# Fitting an antibody to mannose-6-phosphate isomerase

A protein surface rich in charged and polar groups is already well served by water. A binder must replace the hydrogen bonds it displaces, accommodate the charges it covers, and fit whatever nonpolar surface lies between them. That is the problem posed by this patch of strands and loops on a bacterial mannose-6-phosphate isomerase.

Target sequence: MKEHRPWGHYEILNNSHNYQLKLLTINPSESTSLQRHYKRAEHWIVLSGTATVTVGNKVVSVNKDDQLFIDKEMIHRISNMTDQPVEIIEVQTGDYFGEDDIERLCDKYGRP

The binder is an antibody Fv, a pair of heavy and light variable domains.

Starting sequences: VH: EVQLQQSGPELVKPGASVKISCKASGYTFTYSEMNWMKQSPEKSLEWIGEIEPKDGKTTDNQKFKAKATLTVDKSSSTAYMQLKSLTSEDSAVYYCARSDMEYWGQGTSVTVSS VL: DIVLTQSPASLAVSLGQRATISCRASESVKKGDIELLQWYQQKPGQPPKVLIYAASALLSGVPARFSGSGSGTDFSLNIHPVEEDDIAMYFCQQSKQDPYTFGGGTKLEIK

A model of the two together, with the target as the first chain:
């Protein structure tokens, strides 16, 4: 079941008490919120496209097969500044994956 | 809880070396770079460099390349900065900070007196 | 190196009034779609504390009377209304490129 968001969509592919696996699709010219979360870490593998990613004080460009790790409390954002979709496999690890653990610092769509 | 605990104050003579420690807890030490900053007595802040704990790779501010050596000990989750050939201009408070710079150590005062 | 020039170096403001601190960069601090400029507060004997990330993003637990604005090379920190707890040094910092650099700081006092 795809979950639609203003920037694209994601699908939860599997989960358990200690992980959650998602497939993210970020539409051209869209971005996730600038955010952090306190109870989980995230491992990203880029499946297609090129993303511009903010992690802490750094901004990097990532392409197919590149990997990133987002530790607990690290500020991050995925931006698609291209005209093609970006697909990312995300493995969340930790003890809690609820949406109420997300702190959005800046969201171009005005979400809390 | 993310914490960075630095070693205590140092009072040293010119020409000596000091090694400041920064022990990390509350996160996976090998996944985040450690940054070091100098704050001189006139309150200016300077970035010294960063170290990747996974492989020990550093990115250094050229200004400090001859002065400071950054290292890590992964088994103790501790980052180190060695300052060598100390002069009075090295008297400052030195901070470690995680790559996002939201979590800072408490600071280590180094005083170089003749 | 990107030079950050803060002004004023010292600022005395009456309680309840507005304090405005300027940070001017020698070149753009924008990378991708984000301004890599932060604002820090530092009280005596304490490490700096991040107030604002990416020019305008207020961190959790920071009072709403703090705000940041600007883009490219010109940035401002605003404090309104100024309270006693706001007596501190304030720094801007860029993380767009190595070496990361800080502004010279602005001392805020209550007059």
């Amino acid at each position: 079941m795809k979950e639609h968001r203003p920037w694209g969509h994601y699908e939860i592919l599997n989960n358990s008490h200690n992980y959650q696996l998602k497939l993210l699709t970020i539409n051209p010219s869209e971005s996730t919120s600038l955010q952090r979360h306190y109870k989980r870490a995230e491992h990203w593998i880029v499946l297609s496209g090129t993303a511009t990613v903010t992690v802490g004080n750094k901004v990097v460009s990532v392409n197919k097969d590149d990997q990133l790790f987002i530790d607990k409390e690290m500020i991050h954002r995925i931006s698609n500044m291209t005209d093609q979709p970006v697909e990312i496999i995300e493995v969340q690890t930790g003890d809690y994956f609820g949406e109420d653990d997300i702190e959005r610092l800046c969201d171009k769509y005005g979400r809390p | 809880e993310v914490q960075l605990q630095q070693s205590g104050p140092e009072l040293v003579k010119p020409g000596a070396s000091v090694k400041i420690s920064c022990k990390a807890s509350g996160y996976t030490f090998t996944y985040s770079e450690m940054n070091w900053m100098k704050q001189s007595p006139e309150k200016s802040l300077e970035w010294i460099g960063e170290i990747e704990p996974k492989d020990g790779k550093t990115t250094d501010n050229q200004k400090f390349k001859a002065k400071a050596t950054l290292t890590v000990d992964k088994s103790s989750s501790t980052a180190y900065m060695q300052l060598k050939s100390l002069t009075s201009e090295d008297s400052a408070v030195y901070y470690c900070a995680r790559s996002d710079m939201e979590y800072w150590g408490q600071g280590t005062s180094v005083t170089v007196s003749s | 190196d990107i030079v950050l020039t803060q002004s004023p170096a010292s600022l005395a403001v009456s309680l309840g009034q507005r304090a405005t601190i300027s940070c001017r960069a020698s070149e753009s601090v924008k990378k991708g779609d984000i301004e890599l400029l932060q604002w820090y507060q530092q009280k005596p004997g304490q490490p700096p504390k991040v107030l604002i990330y990416a020019a305008s993003a207020l961190l959790s637990g920071v009072p709403a009377r703090f705000s940041g604005s600007g883009s490219g090379t010109d940035f401002s920190l605003n404090i309104h209304p100024v309270e006693e707890d706001d007596i501190a040094m304030y720094f801007c910092q860029q993380s767009k490129q190595d070496p990361y650099t800080f502004g010279g700081g602005t001392k805020l006092e209550i007059k």

All structures and binding effects here are model predictions, so experiments might show something different. Binder residues carry the prefix H: or L: for the heavy or light chain, and target residues have no prefix. Numbering is sequential along each chain and follows no antibody convention. Each trial makes a substitution in the working design, meaning the best design so far.

## 1. L:Y100W

L:Y100W leaves the binder's predicted hold on the target looser than that of the starting design. This CDR-L3 substitution trades a phenol for a larger indole. Neither version settles into a reliable position on the target, so contacts cannot explain the loss. Tyrosine stays.

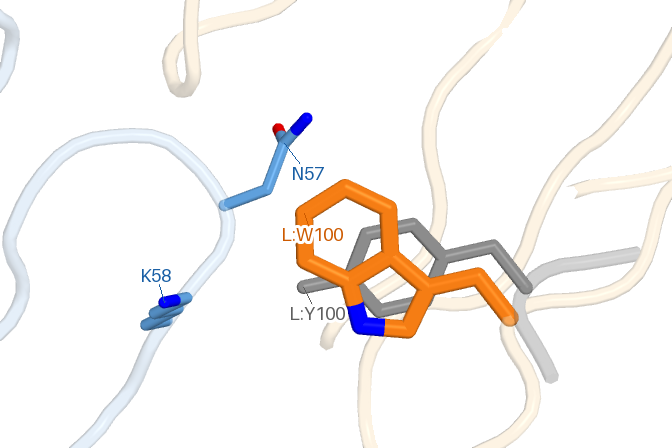
L:Y100W is shown with the old side chain in gray, the new one in orange, and target N57 and K58 in blue. In every panel, a dashed line is a polar contact in that particular model; the discussion ignores those that don't recur across predictions.

## 2. H:S99Y

There is reason to expect that H:S99Y weakens binding. A small serine in CDR-H3 becomes a bulky aromatic residue. Crowding is conceivable, but the complex is too uncertain with either side chain to show it. The working design is unchanged.

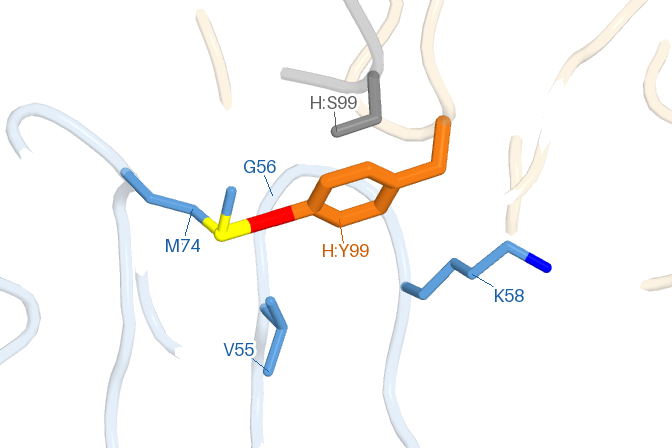
H:S99Y is shown with target V55, G56, K58 and M74.

## 3. H:Y103N

With H:Y103N, the binder is predicted to bind about as strongly as before. The substitution replaces a CDR-H3 ring with a short amide. Tyrosine's partners cannot be read from the uncertain starting complex, and asparagine finds no consistent partner on the target. Tyrosine is retained.

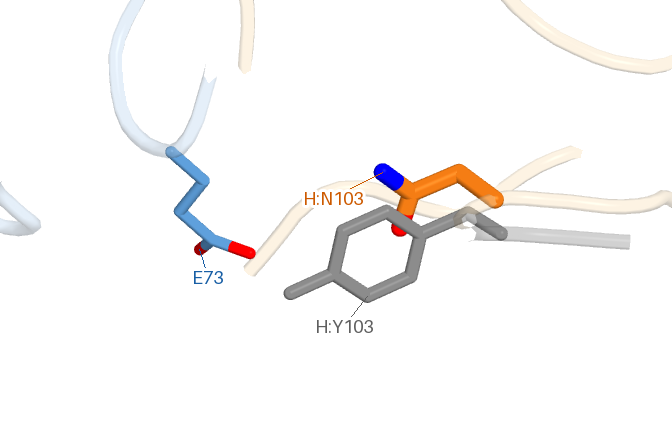
H:Y103N is shown with target E73.

## 4. L:L36I

The L:L36I variant is computed to bind less tightly than the working design. Isoleucine matches this CDR-L1 leucine in size but branches closer to the backbone. Shape may therefore matter here, although neither model gives dependable contacts to support that inference. Leucine stays.

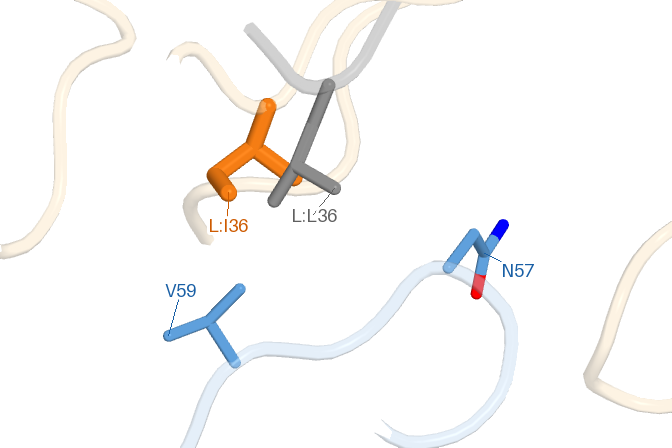
L:L36I is shown with target N57 and V59.

## 5. L:A54R

Adding L:A54R is expected to make binding weaker. A methyl group in CDR-L2 gives way to a long, positively charged side chain. With the binder's placement unresolved in both versions, the effects of bulk and charge cannot be separated. The substitution is dropped.

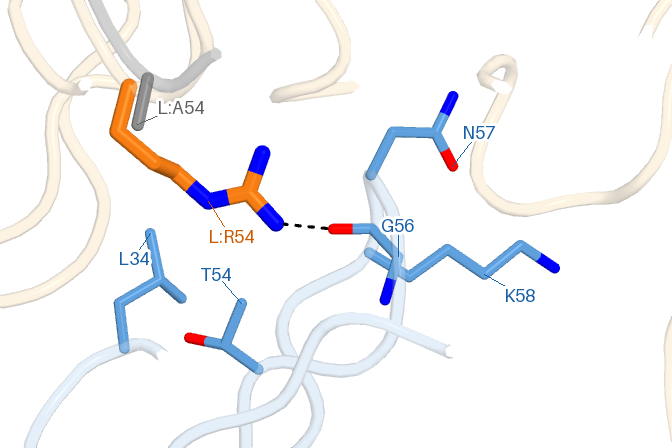
L:A54R is shown with target L34, T54, G56, N57 and K58.

## 6. H:E33D

Against the working design, H:E33D loses on predicted binding. Aspartate preserves the negative charge in CDR-H1 while shortening its reach by a methylene group. Neither complex is defined well enough to reveal a lost interaction. Glutamate remains.

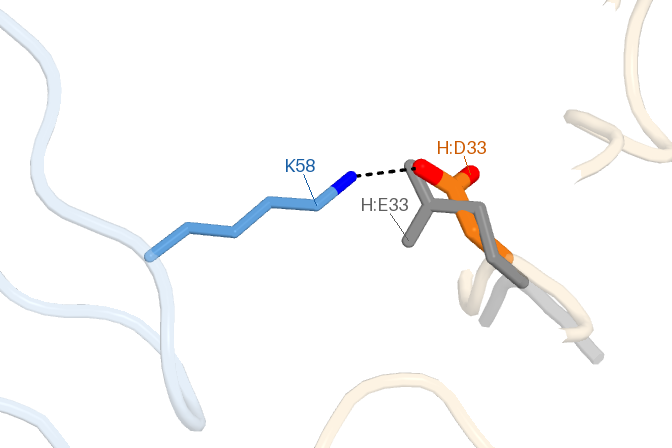
H:E33D is shown with target K58.

## 7. L:S95Q

L:S95Q loosens the binder's modelled grip on the target. This CDR-L3 position stays polar, but glutamine needs more room than serine. Size is a possible cause, though no trustworthy arrangement emerges for either version. The starting design remains the working design.

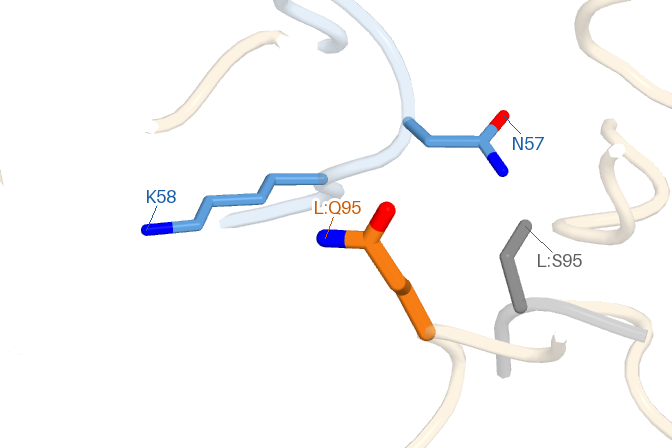
L:S95Q is shown with target N57 and K58.

## 8. L:K31A

There is reason to expect stronger binding from L:K31A. The previously uncertain complex now takes a defined arrangement, with the new CDR-L1 alanine resting against target V59.

A methyl group suits valine's nonpolar surface, whereas lysine is long, flexible and costly to pull out of water. The benefit may come as much from removing lysine as from adding alanine. L:K31A enters the working design.

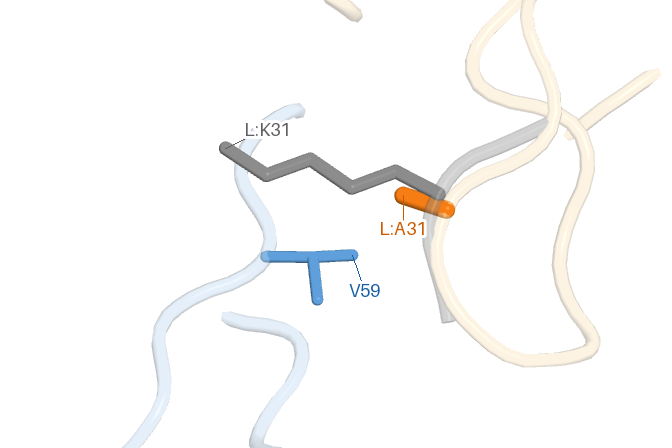
L:K31A is shown with target V59.

## 9. L:I34D

With L:I34D, the binder is predicted to bind more strongly. The CDR-L1 isoleucine only grazes target L34, T54, V59 and R77. Aspartate forms a hydrogen bond to T54 and a salt bridge with R77, fitting closely against both.

Its neighbours also adjust: L:D33 gives up its own salt bridge with R77 and gains a hydrogen bond to S79, while L:L36 meets K58. Position L:34 appears to be a good home for a carboxylate, with a hydroxyl and a positive charge both in reach. L:I34D is carried forward.

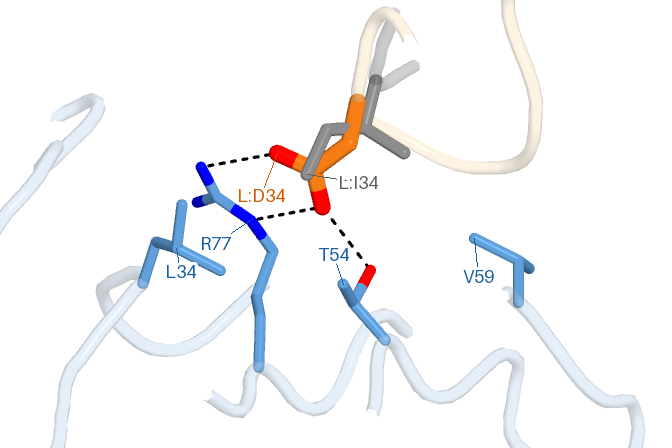
L:I34D is shown with target L34, T54, V59 and R77.

## 10. L:D33N

The L:D33N variant is computed to bind about as tightly as the working design. In CDR-L1, aspartate hydrogen-bonds to target S31 and S79 and lies against R77. Neutral asparagine keeps only the bond to S79. Packing between L:D34 and R77, and between L:A57 and L105, also disappears.

The tie suggests that the charge at L:33 brings little net benefit, perhaps because its interactions only just repay the cost of shedding water. The substitution is not adopted.

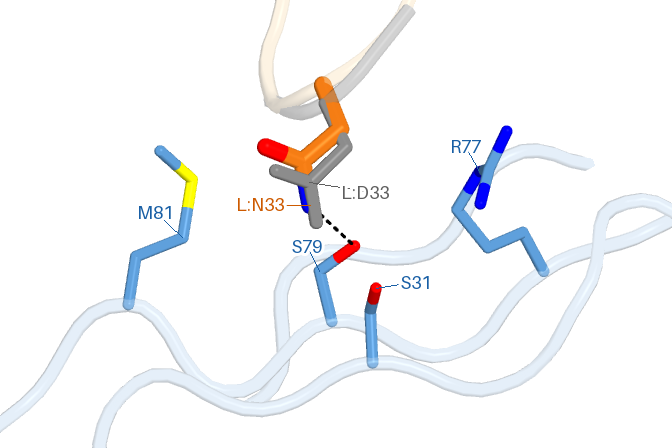
L:D33N is shown with target S31, R77, S79 and M81.

## 11. L:Y100F

Adding L:Y100F is expected to make little difference to binding. Both CDR-L3 rings lie against target K58, although the contact between L:A57 and L105 is lost. The hydroxyl thus seems dispensable. The earlier loss with tryptophan, in a different background, hints that ring size matters more. Tyrosine stays.

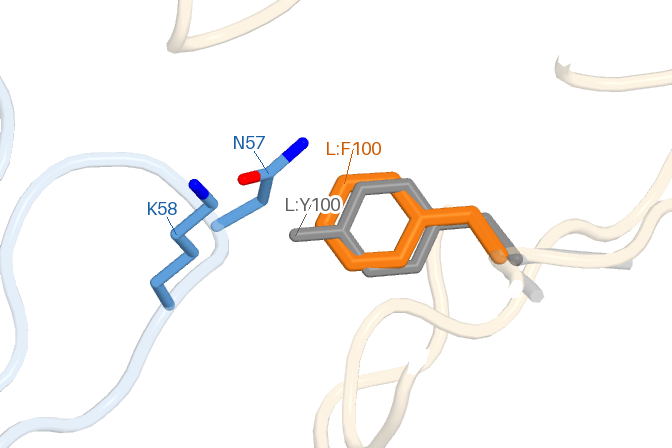
L:Y100F is shown with target N57 and K58.

## 12. L:E35D

Against the working design, L:E35D roughly ties on predicted binding. Neither acid at this CDR-L1 position engages the target consistently, which may be why shortening it matters little. Elsewhere, L:L36 gains contact with N57 and L:L59 with L105, a reminder that added contacts need not improve a design. Glutamate is kept.

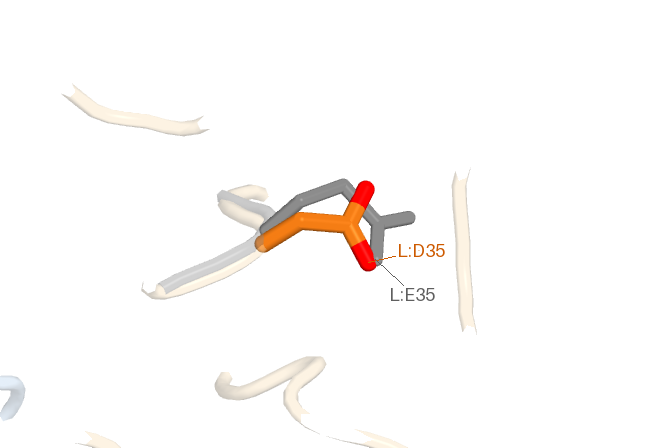
L:E35D is shown with no target residue near enough to be drawn.

## 13. L:L36W

L:L36W leaves the predicted hold on the target far looser. Leucine in CDR-L1 nestles against target K58 and V59, but with tryptophan the binder no longer has a reliable placement at all.

The indole probably cannot fit the space that leucine fills. Together with the isoleucine result, this suggests a need for a particular shape that hydrophobicity alone does not satisfy. Leucine remains.

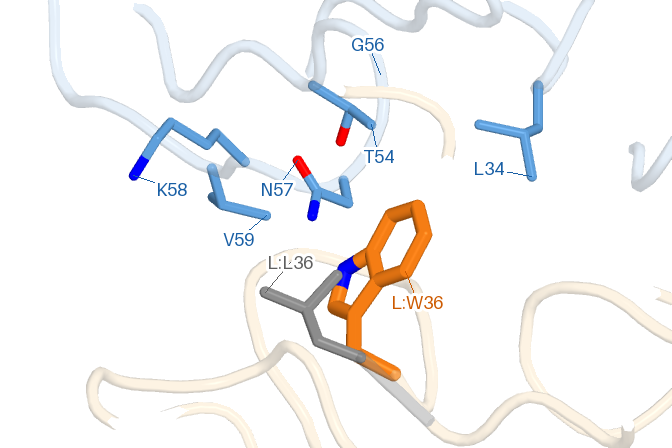
L:L36W is shown with target L34, T54, G56, N57, K58 and V59.

## 14. L:D33V

There is reason to expect that L:D33V strengthens binding. Valine surrenders this CDR-L1 position's hydrogen bonds to target S31 and S79, keeps the packing against R77, and now fits against S79 as well.

Because asparagine only tied, removing the charge is unlikely to be the whole explanation. A compact nonpolar group may cover this surface without the dehydration cost of an acid or amide. Even polar target residues offer carbon atoms to lean on. L:D33V joins the working design.

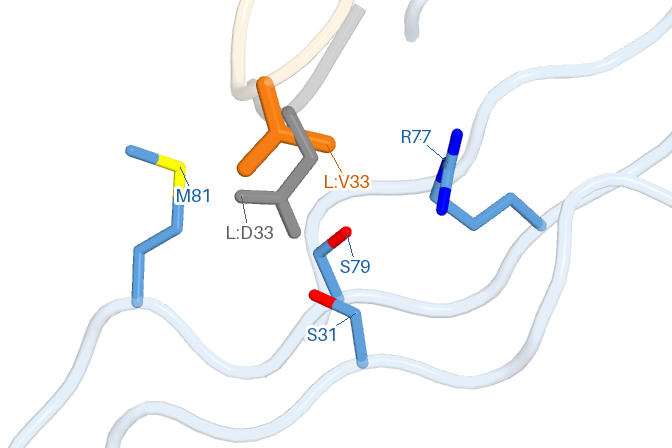
L:D33V is shown with target S31, R77, S79 and M81.

## 15. L:S95F

With L:S95F, the binder is predicted to bind much less strongly. The CDR-L3 serine sits against target N57 and hydrogen-bonds to its backbone. Phenylalanine still touches N57, but its side chain cannot make that bond.

The disturbance spreads. L:Y53 leaves N57 for target L34 and a hydrogen bond to the G56 backbone, L:L36 loses K58, and L:S60 loses its hydrogen bond to Y38. Since glutamine also fared worse, the position seems to need small size along with hydrogen bonding. Serine stays.

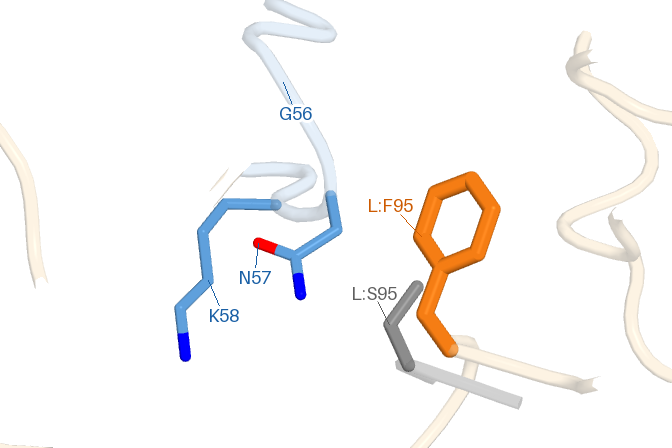
L:S95F is shown with target G56, N57 and K58.

## 16. H:Y31R

The H:Y31R variant is computed to bind about as tightly as the working design. The CDR-H1 tyrosine touches target H43 and F69, while arginine keeps only F69. The backbone of H:T28 loses a hydrogen bond to D71, and L:L36 gains contact with N57.

Arginine's long chain and flat guanidinium group may stand in for the ring beside F69. With no clear advantage, it is not carried forward.

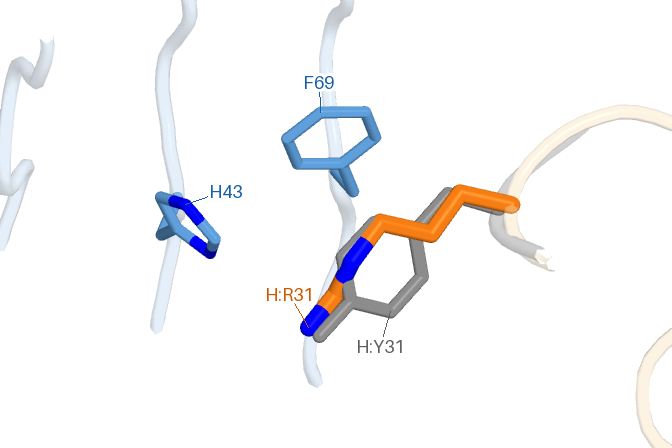
H:Y31R is shown with target H43 and F69.

## 17. H:S32H

Adding H:S32H is expected to make binding tighter. The CDR-H1 serine scarcely reaches target M74, whereas histidine lies against both M74 and D71 and hydrogen-bonds to D71. H:D100 also gains contact with G56, while the H:T28 backbone loses its bond to D71.

Imidazole offers a polar nitrogen for the carboxylate and a flat face for methionine, a combination that plausibly outweighs the lost bond. H:S32H is kept.

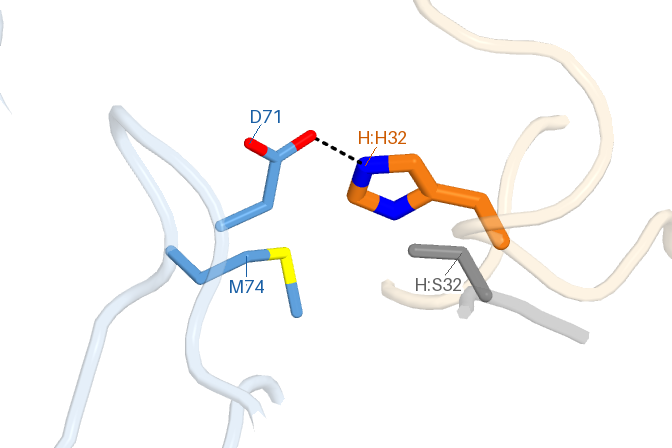
H:S32H is shown with target D71 and M74.

## The resulting design

The best design is L:K31A+L:D33V+L:I34D+H:S32H. It is predicted to bind far better than the starting antibody, with a confidently modelled interface.

Final sequences: VH: EVQLQQSGPELVKPGASVKISCKASGYTFTYHEMNWMKQSPEKSLEWIGEIEPKDGKTTDNQKFKAKATLTVDKSSSTAYMQLKSLTSEDSAVYYCARSDMEYWGQGTSVTVSS VL: DIVLTQSPASLAVSLGQRATISCRASESVKAGVDELLQWYQQKPGQPPKVLIYAASALLSGVPARFSGSGSGTDFSLNIHPVEEDDIAMYFCQQSKQDPYTFGGGTKLEIK

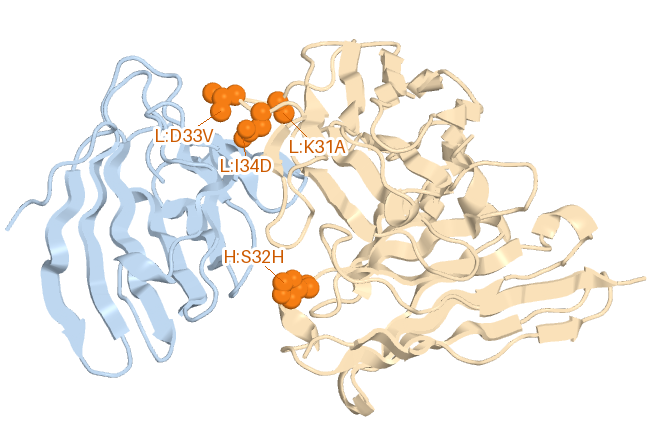
The whole final complex is shown with the target in pale blue, the binder in pale orange, and side chains that differ from the start as orange spheres.

## What this target wants from a binder

In CDR-L1, the predictions favor compact nonpolar side chains around a well-placed acid. Alanine at L:31 meets V59, valine at L:33 covers R77, S79 and M81, and leucine at L:36 fits against N57, K58 and V59. Aspartate at L:34 supplies the polar partner for T54 and R77.

In CDR-L3, they favor serine at L:95 for the N57 backbone, and either tyrosine or phenylalanine at L:100 against K58. In CDR-H1, histidine at H:32 suits the mixed surface of D71 and M74, while H:31 accepts tyrosine or arginine beside F69.

The final model also has salt bridges from H:E50 to K58 and from H:E102 to R36, along with packing from H:D100, L:A57 and framework residue L:Y53, and a bond from the L:S60 backbone to E103. No trial tests these positions directly. H:Y103 hydrogen-bonds to E73, although replacing it in the starting design made little predicted difference.

Above all, the predictions argue against large aromatic residues at L:36 and L:95, where even the milder isoleucine and glutamine substitutions, respectively, lose ground. Added bulk at H:99, L:54 and L:100 and a shorter acid at H:33 are also disfavored, though only the uncertain starting complex speaks to those. On this polar surface, the models favor polar groups where well-placed partners await them, and modest, close-fitting nonpolar groups alongside.